How does a binder grip a site that is both acidic and oily? The target, a polymerase beta nucleotidyltransferase domain-containing protein, presents a cluster of aspartates beside aromatic and aliphatic side chains. Charged groups need water or polar partners, while nonpolar ones tend toward burial.

Target sequence: MLFSVEEIKKRVKPVAEKYEIPVVYIFGSYARNEATNESDIDFLVETKGMPESNYWVLYGEFFEELKEAMDHDIDLVEMEALTEQHLTNYQKQFLEKMMEERIKVFEK

Starting nanobody (VHH): QWQLVESGGGLVQAGGSLRLSCTASGRTISDYVMGWYRQTAGNEREWVAYIRSSGRTKYADSVKGRFTISRDNAKNTVYLQMNSLKPEDTAVYYCAAADVRFSIPVELINFDSWGQGTPVTVSS

Structure prediction before any mutation:
Amino acid sequence: MLFSVEEIKKRVKPVAEKYEIPVVYIFGSYARNEATNESDIDFLVETKGMPESNYWVLYGEFFEELKEAMDHDIDLVEMEALTEQHLTNYQKQFLEKMMEERIKVFEK
Amino acid sequence: QWQLVESGGGLVQAGGSLRLSCTASGRTISDYVMGWYRQTAGNEREWVAYIRSSGRTKYADSVKGRFTISRDNAKNTVYLQMNSLKPEDTAVYYCAAADVRFSIPVELINFDSWGQGTPVTVSS
């Protein structure tokens, strides 16, 4: 099933609010309007503001609840992890494309 | 510690086929993202194909329709079937593994385990 951006916003909102996620974007084929029934939904999130204790547990629960809310395979990228990671030239180009095409679907 | 060992490389004429194997020891591959990279002299390793623990696959544009990645968890082995080979497919092929708990785009995966490589030469 293909999701509209508005349907994605609707399903993301309660999950992002529950976990106090500041910002959620989509990118990839859904952001480019090129998605097929077999496409994953690619999410990019900002997590600054989540509790520092139990962070990895909360991030994992957010992932699973978001996947369940979409009833679909997803990818989840944490924006803060990209600045802490040593990126190859190929990965830098991928990141530039992601940043250009992203569509905000939630903001606290 | 675990090891990844590639085999099946060699010399083949253009238009031919080869099947590469990568067998793991020390750990099981069932929960890992497995991939194939290739490298020519003087260049960075180039991504070829990935297979997730779920069985989902993704391919580089240059090999789509010609190469197939598969896994056999019972044999602890991942395969790369290479058909319709071209001289530009000449490279050393490396198997790689990553322990990825949450699904991210394969382009962003940092593989942390590598084989020693198996050379493939495609003659015109």
């Amino acid at each position: 099933m293909l999701f509209s951006v508005e349907e994605i916003k609707k399903r993301v909102k309660p999950v992002a609010e529950k976990y106090e996620i500041p910002v959620v974007y989509i990118f990839g084929s859904y952001a480019r309007n090129e998605a097929t029934n077999e496409s994953d939904i690619d999410f990019l999130v900002e997590t600054k503001g989540m509790p520092e204790s139990n962070y990895w547990v909360l991030y994992g629960e957010f992932f699973e609840e978001l996947k369940e809310a979409m009833d679909h395979d997803i990818d989840l990228v944490e924006m803060e992890a990209l600045t802490e990671q040593h990126l190859t030239n190929y990965q830098k180009q991928f990141l530039e494309k992601m940043m250009e095409e992203r569509i905000k679907v939630f903001e606290k | 510690q675990w090891q990844l060992v590639e085999s099946g490389g060699g010399l083949v004429q253009a238009g031919g086929s080869l099947r590469l194997s990568c067998t793991a020891s020390g750990r099981t591959i069932s929960d890992y993202v497995m991939g194939w990279y290739r490298q020519t002299a003087g260049n960075e390793r180039e991504w070829v194909a990935y297979i997730r623990s779920s069985g989902r696959t993704k391919y580089a544009d240059s090999v789509k329709g010609r190469f197939t990645i598969s896994r056999d968890n019972a044999k602890n082995t991942v395969y790369l079937q290479m058909n319709s080979l071209k001289p530009e497919d000449t490279a050393v092929y490396y198997c790689a593994a990553a322990d990825v708990r949450f699904s991210i785009p394969v382009e962003l995966i940092n593989f942390d385990s590598w084989g020693q490589g198996t050379p493939v030469t495609v003659s015109s």

Every structure here is computed, so read each binding outcome as a prediction rather than a measurement. Numbering runs sequentially along each chain and follows no antibody scheme. Each candidate makes its replacements in the working design, the best binder so far.

## Candidate 1

Q: How do serine in place of Phe102 and lysine in place of Pro105 change affinity?

A: They are predicted to lower it sharply. In the binder's CDR3 loop, Phe102 rests against the target's Tyr59, Gly60 and Phe63, and Pro105 against its Phe27, Asp75, Val77 and Phe94. The candidate has no reliable bound position. Losing a ring and bringing charge into a mostly oily patch could both hurt.

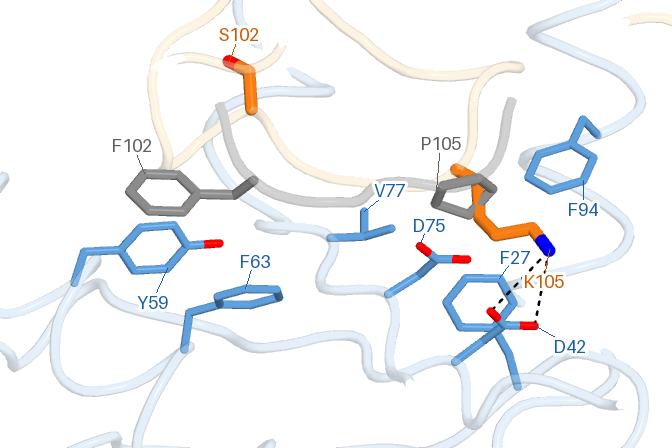
Serine in place of Phe102 and lysine in place of Pro105, with old side chains gray, new ones orange, and target residues including Phe63 and Phe94 blue. Dashes in these pictures mark polar contacts in a single prediction; the text goes by what most predictions agree on, which may be fewer bonds.

## Candidate 2

Q: How does the binder fare with isoleucine in place of Arg56 and arginine in place of Ile109?

A: Far worse, by prediction. Arg56, in CDR2, forms salt bridges with target Asp40 and Asp73, whereas Ile109 only grazes target Gln91. No trustworthy complex emerges. Isoleucine cannot make those bridges, a plausible cause, though neither replacement is tested alone.

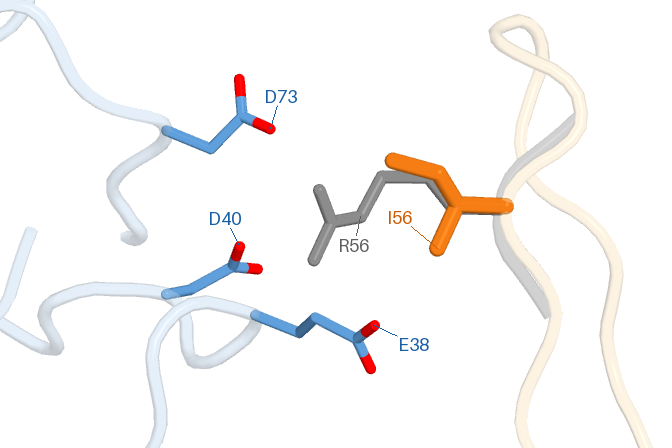
Isoleucine in place of Arg56, overlaid on the earlier pose near target Asp40 and Asp73.

## Candidate 3

Q: Can a candidate with valine in place of Ile104 and leucine in place of Asn110 out-bind the working design?

A: No, it is expected to fall short. Within CDR3, Ile104 brushes target Asp75 and Leu76, and Asn110 hydrogen-bonds to target Gln91. The new contacts are uncertain. Leucine's side chain cannot keep that bond, but the valine may also contribute.

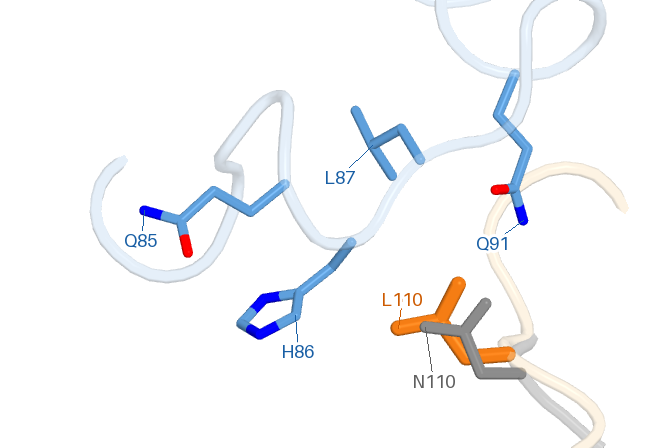
Leucine in place of Asn110, near target Gln85 and Gln91.

## Candidate 4

Q: What do isoleucine in place of Ser103 and lysine in place of Pro105 do to binding?

A: They severely impair predicted binding. Ser103 touches target Phe63 and lies along a target strand, hydrogen-bonding to Asp75 and the backbones of Ile74 and Leu76. The candidate cannot be placed with confidence. Branched isoleucine may crowd the strand, while lysine may spoil the nonpolar fit of Pro105.

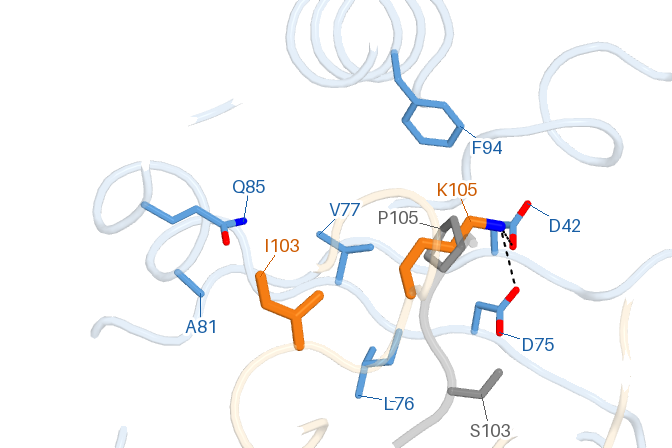
Isoleucine in place of Ser103 and lysine in place of Pro105, near target Asp75, Leu76 and Val77.

## Candidate 5

Q: How does serine in place of Leu108 change affinity?

A: Computed affinity drops steeply. Leu108, in CDR3, nestles among target Val77, Gln91 and Phe94. With serine there is no convincing bound arrangement, which suggests that the interface depends on nonpolar bulk here.

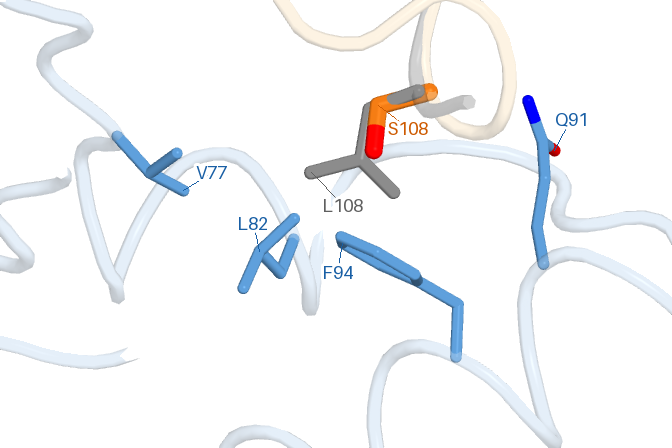
Serine in place of Leu108, overlaid on the earlier pose near target Val77, Gln91 and Phe94.

## Candidate 6

Q: How does valine in place of Asn110 fare against the working design?

A: It is predicted to fare worse. Valine lacks the amide that bonds to target Gln91, and the complex becomes uncertain. Together with the earlier leucine candidate, this hints that the position prefers a polar group.

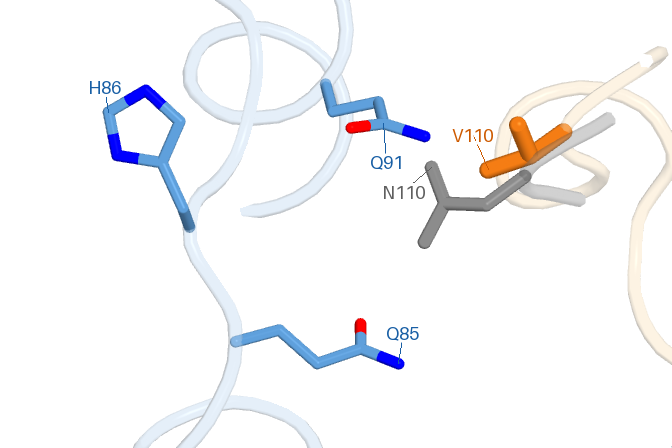
Valine in place of Asn110, near target Gln85, His86 and Gln91.

## Candidate 7

Q: Can tyrosine in place of Phe102 and aspartate in place of Glu107 beat the working design?

A: No, modelled binding is weaker. Glu107, in CDR3, lies against target Tyr90 and Phe94, with a backbone hydrogen bond to target Gln91. No dependable pose results. Aspartate may be too short for those rings, or tyrosine's hydroxyl may fit poorly against the target helix beside Phe102.

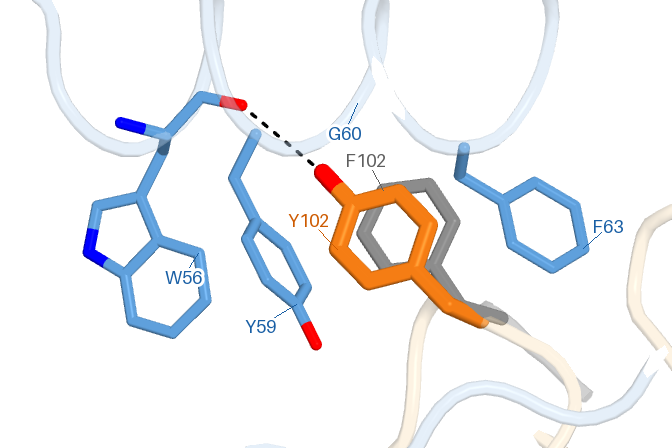
Tyrosine in place of Phe102, near target Trp56, Tyr59 and Phe63.

## Candidate 8

Q: What does histidine in place of Glu107 do to binding?

A: It is predicted to impair binding greatly. Glutamate's flexible chain runs alongside target Tyr90 and Phe94, but histidine leaves the binder's placement unresolved. Aromatic neighbours might seem to invite a ring, yet this one may have an unsuitable shape, and it also removes a negative charge.

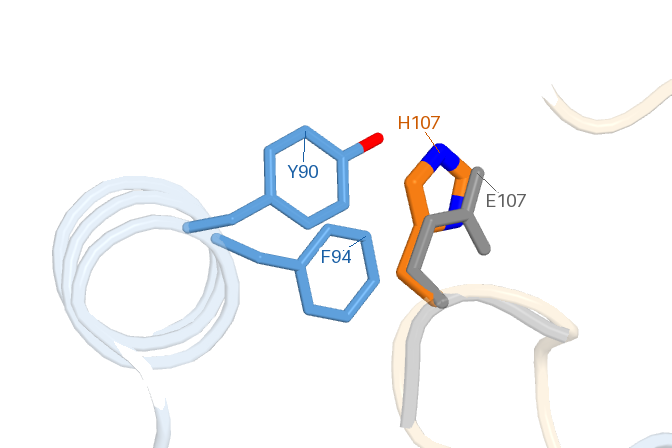
Histidine in place of Glu107, near target Tyr90 and Phe94.

## Candidate 9

Q: How does valine in place of Ile104, on its own, change affinity?

A: It lowers the expected affinity. Isoleucine's glancing contact with target Asp75 and Leu76 does not explain this, and the candidate offers no reliable complex to inspect. Perhaps the extra carbon supports the loop's own shape.

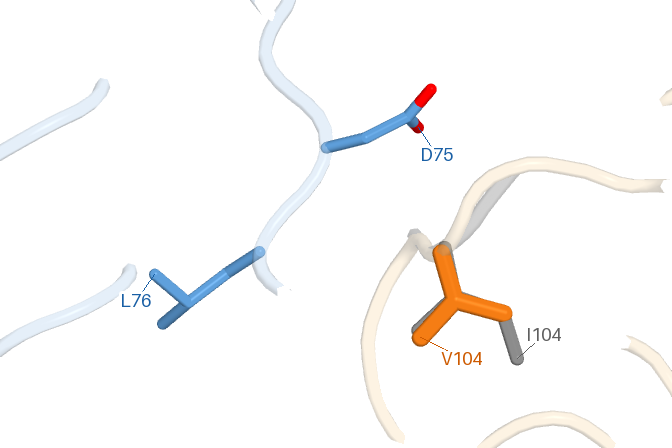
Valine in place of Ile104, near target Asp75 and Leu76.

## Candidate 10

Q: How does the binder fare with methionine in place of Glu107?

A: Its predicted binding is worse. Methionine could in principle cover target Tyr90 and Phe94 as glutamate does, but no clear pose appears. A flexible chain seems insufficient, so the carboxylate may matter too.

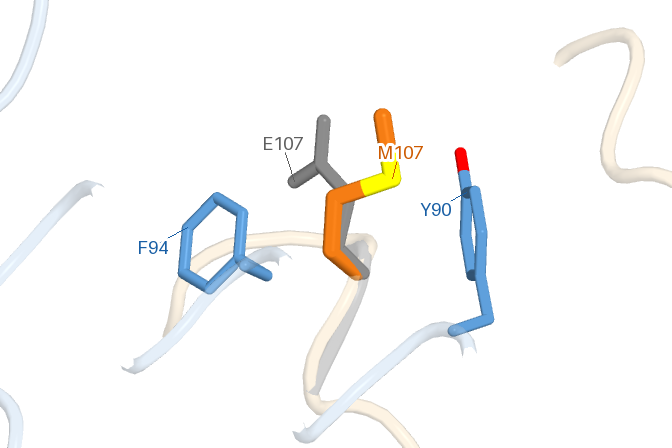
Methionine in place of Glu107, near target Tyr90 and Phe94.

## Candidate 11

Q: Can a candidate with asparagine in place of Asp99 out-bind the working design?

A: Yes, it is predicted to, and it becomes the working design. Neither residue at this CDR3 position keeps a steady hold on the target, so direct contacts do not explain the gain. Removing a negative charge might ease the approach to an acidic site or settle the loop.

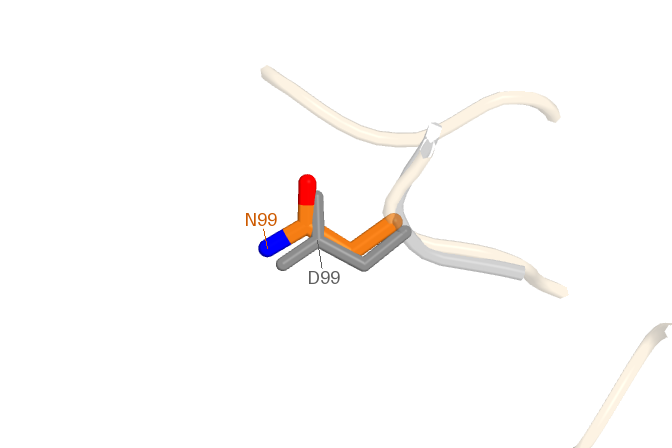
Asparagine in place of Asp99, with no target residue close enough to draw.

## Candidate 12

Q: What does phenylalanine in place of Leu108 do to binding?

A: It impairs modelled binding. In the working design, Leu108 contacts target Val77, Gln91, Phe94 and Leu95. Phenylalanine keeps Phe94 but trades the others for target Leu82 and Met98, and binder Pro105 loses its own contact with Phe94. The larger ring appears to disturb a shared fit.

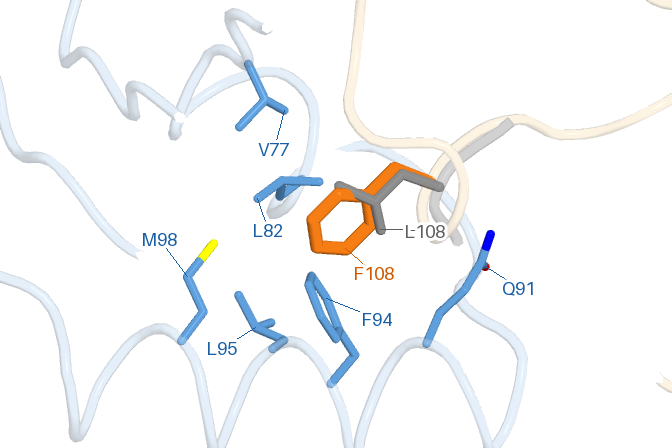
Phenylalanine in place of Leu108, near target Val77, Leu82, Phe94 and Met98.

## Candidate 13

Q: How do tyrosine in place of Arg56 and alanine in place of Pro105 change affinity?

A: They are expected to lower it greatly. Arg56 by now forms salt bridges with target Asp40, Asp73 and Asp75, which neutral tyrosine cannot do. Alanine offers less surface than proline to target Phe27 and Val77, and restrains the backbone less. The binder finds no settled position, and either loss could be responsible.

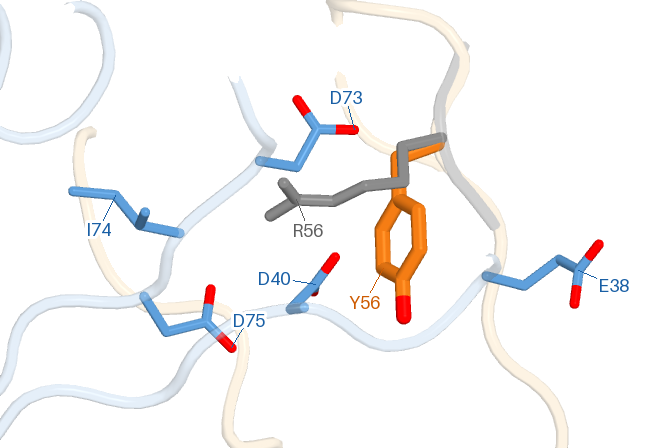
Tyrosine in place of Arg56, overlaid on the earlier pose near target Asp40, Asp73 and Asp75.

## Candidate 14

Q: How does the binder fare with lysine in place of Arg52 and serine in place of Asn110?

A: Worse, as computed. In CDR2, lysine keeps Arg52's salt bridge to target Asp75 and adds one to Asp40, while binder Arg56 gains contact with target Glu38. Serine, however, loses the hydrogen bond to target Gln91. That loss may outweigh the gains, although the two replacements cannot be separated.

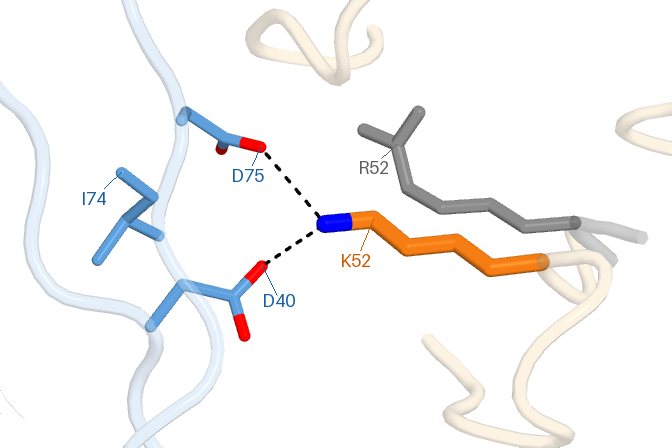
Lysine in place of Arg52, near target Asp40 and Asp75.

## Candidate 15

Q: Can asparagine in place of Arg52 and aspartate in place of Ser103 beat the working design?

A: Yes, by a wide predicted margin, and both join Asn99 in the working design. Asn52 gives up the salt bridge to target Asp75. Asp103 retains the contact with target Phe63 and the backbone bond to Leu76, but loses serine's bonds to Ile74 and Asp75 and sits near the latter's like charge.

Locally this looks costly. However, binder Lys58 now pairs with target Asp75, and binder Arg56 bonds to the backbone of target Ile74. The rearranged network may explain the gain, which neither replacement can claim alone.

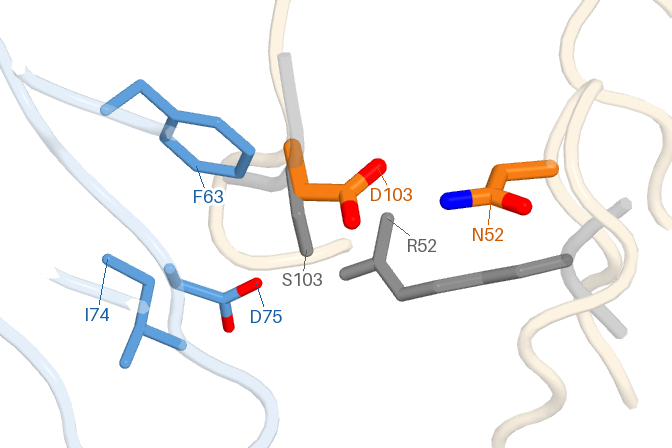
Asparagine in place of Arg52 and aspartate in place of Ser103, near target Phe63, Ile74 and Asp75.

## Candidate 16

Q: What does threonine in place of Phe102 do to binding?

A: It badly impairs predicted binding. Phe102 now spans target Trp56, Tyr59, Gly60 and Phe63, and without it no credible complex is found. Small, branched threonine probably cannot cover this helical face, where glycine leaves room for a ring.

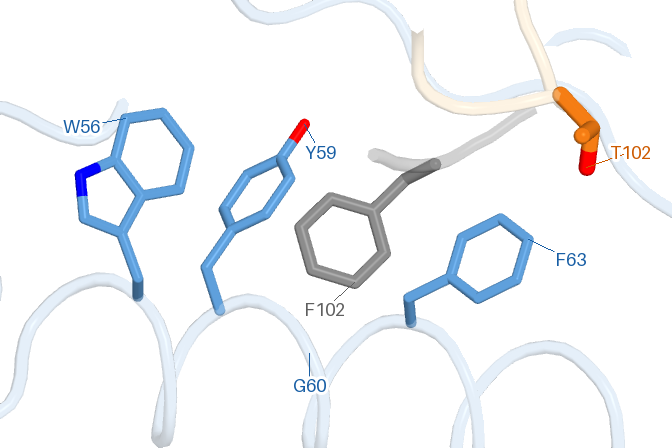
Threonine in place of Phe102, overlaid on the earlier pose near target Trp56, Tyr59, Gly60 and Phe63.

## Candidate 17

Q: How does serine in place of Arg101 change affinity?

A: Predicted affinity is about the same, so the working design keeps arginine. Both residues touch target Trp56 from CDR3, suggesting that this contact needs neither length nor charge.

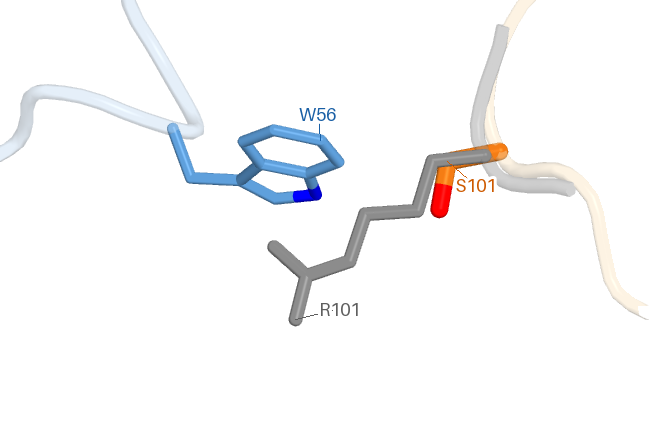
Serine in place of Arg101, beside target Trp56.

## Candidate 18

Q: How does the binder fare with tyrosine in place of Phe102 and serine in place of Asp103?

A: It is predicted to fare far worse. Tyrosine keeps target Tyr59 and Phe63 but loses Trp56 and Gly60. Serine regains its hydrogen bond to target Asp75, and binder Lys58 adds a salt bridge to target Asp40. Poorer ring packing may outweigh these additions, or serine may suit the rearranged network less well.

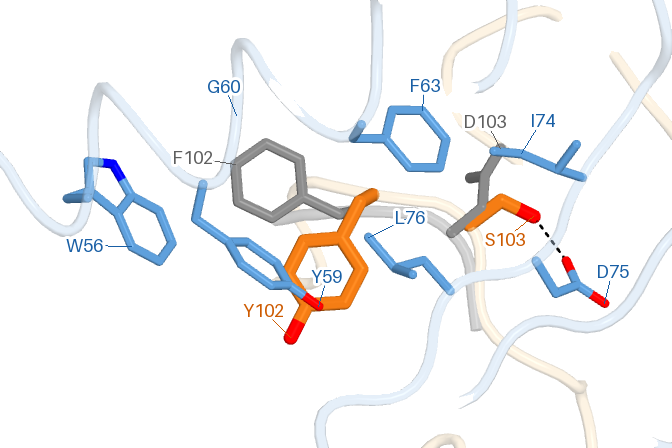
Tyrosine in place of Phe102 and serine in place of Asp103, near target Trp56, Phe63 and Asp75.

## What the target wants

The best design overall is candidate 15, with asparagine in place of both Arg52 and Asp99, and aspartate in place of Ser103. It is predicted to bind far better than the starting nanobody, with moderate confidence in the modelled interface.

Final sequence: QWQLVESGGGLVQAGGSLRLSCTASGRTISDYVMGWYRQTAGNEREWVAYINSSGRTKYADSVKGRFTISRDNAKNTVYLQMNSLKPEDTAVYYCAAANVRFDIPVELINFDSWGQGTPVTVSS

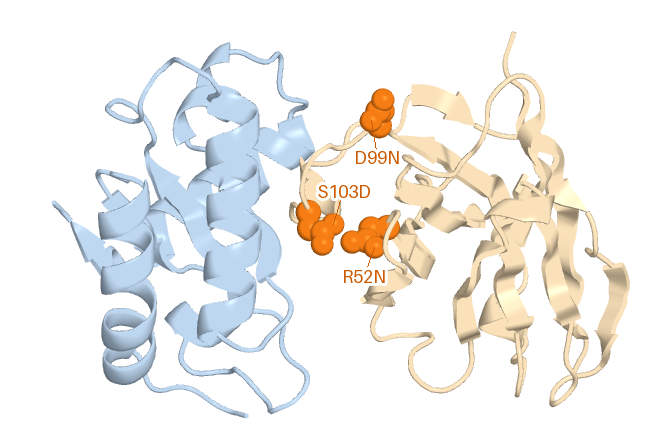
The final complex, with the target pale blue, the binder pale orange, and the binder's Asn52, Asn99 and Asp103 side chains as orange spheres.

On the oily side, the predictions favor closely fitted shapes: binder Phe102 on the target helix bearing Tyr59 and Phe63, and binder Pro105 and Leu108 around target Val77 and Phe94. They disfavor small polar residues at 102 and 108, and phenylalanine at 108. Tyrosine at 102 and replacements of Pro105 also look unfavorable, though these appear only alongside other changes.

At the target's Asp40, Asp73 and Asp75, the predictions favor positive charge from binder Arg56 and Lys58, accompanied by Asn52 and Asp103 as a pair, with the backbone of 103 bonded to target Leu76. Placement seems to matter more than total charge, and an added salt bridge does not guarantee a gain.

Elsewhere in the binder, they favor glutamate at 107 against target Tyr90 and Phe94, asparagine at 110 for target Gln91, isoleucine at 104 and neutral asparagine at 99, while 101 tolerates serine. They argue against histidine or methionine at 107, valine at 110, and assuming that a residue with little target contact can be trimmed freely.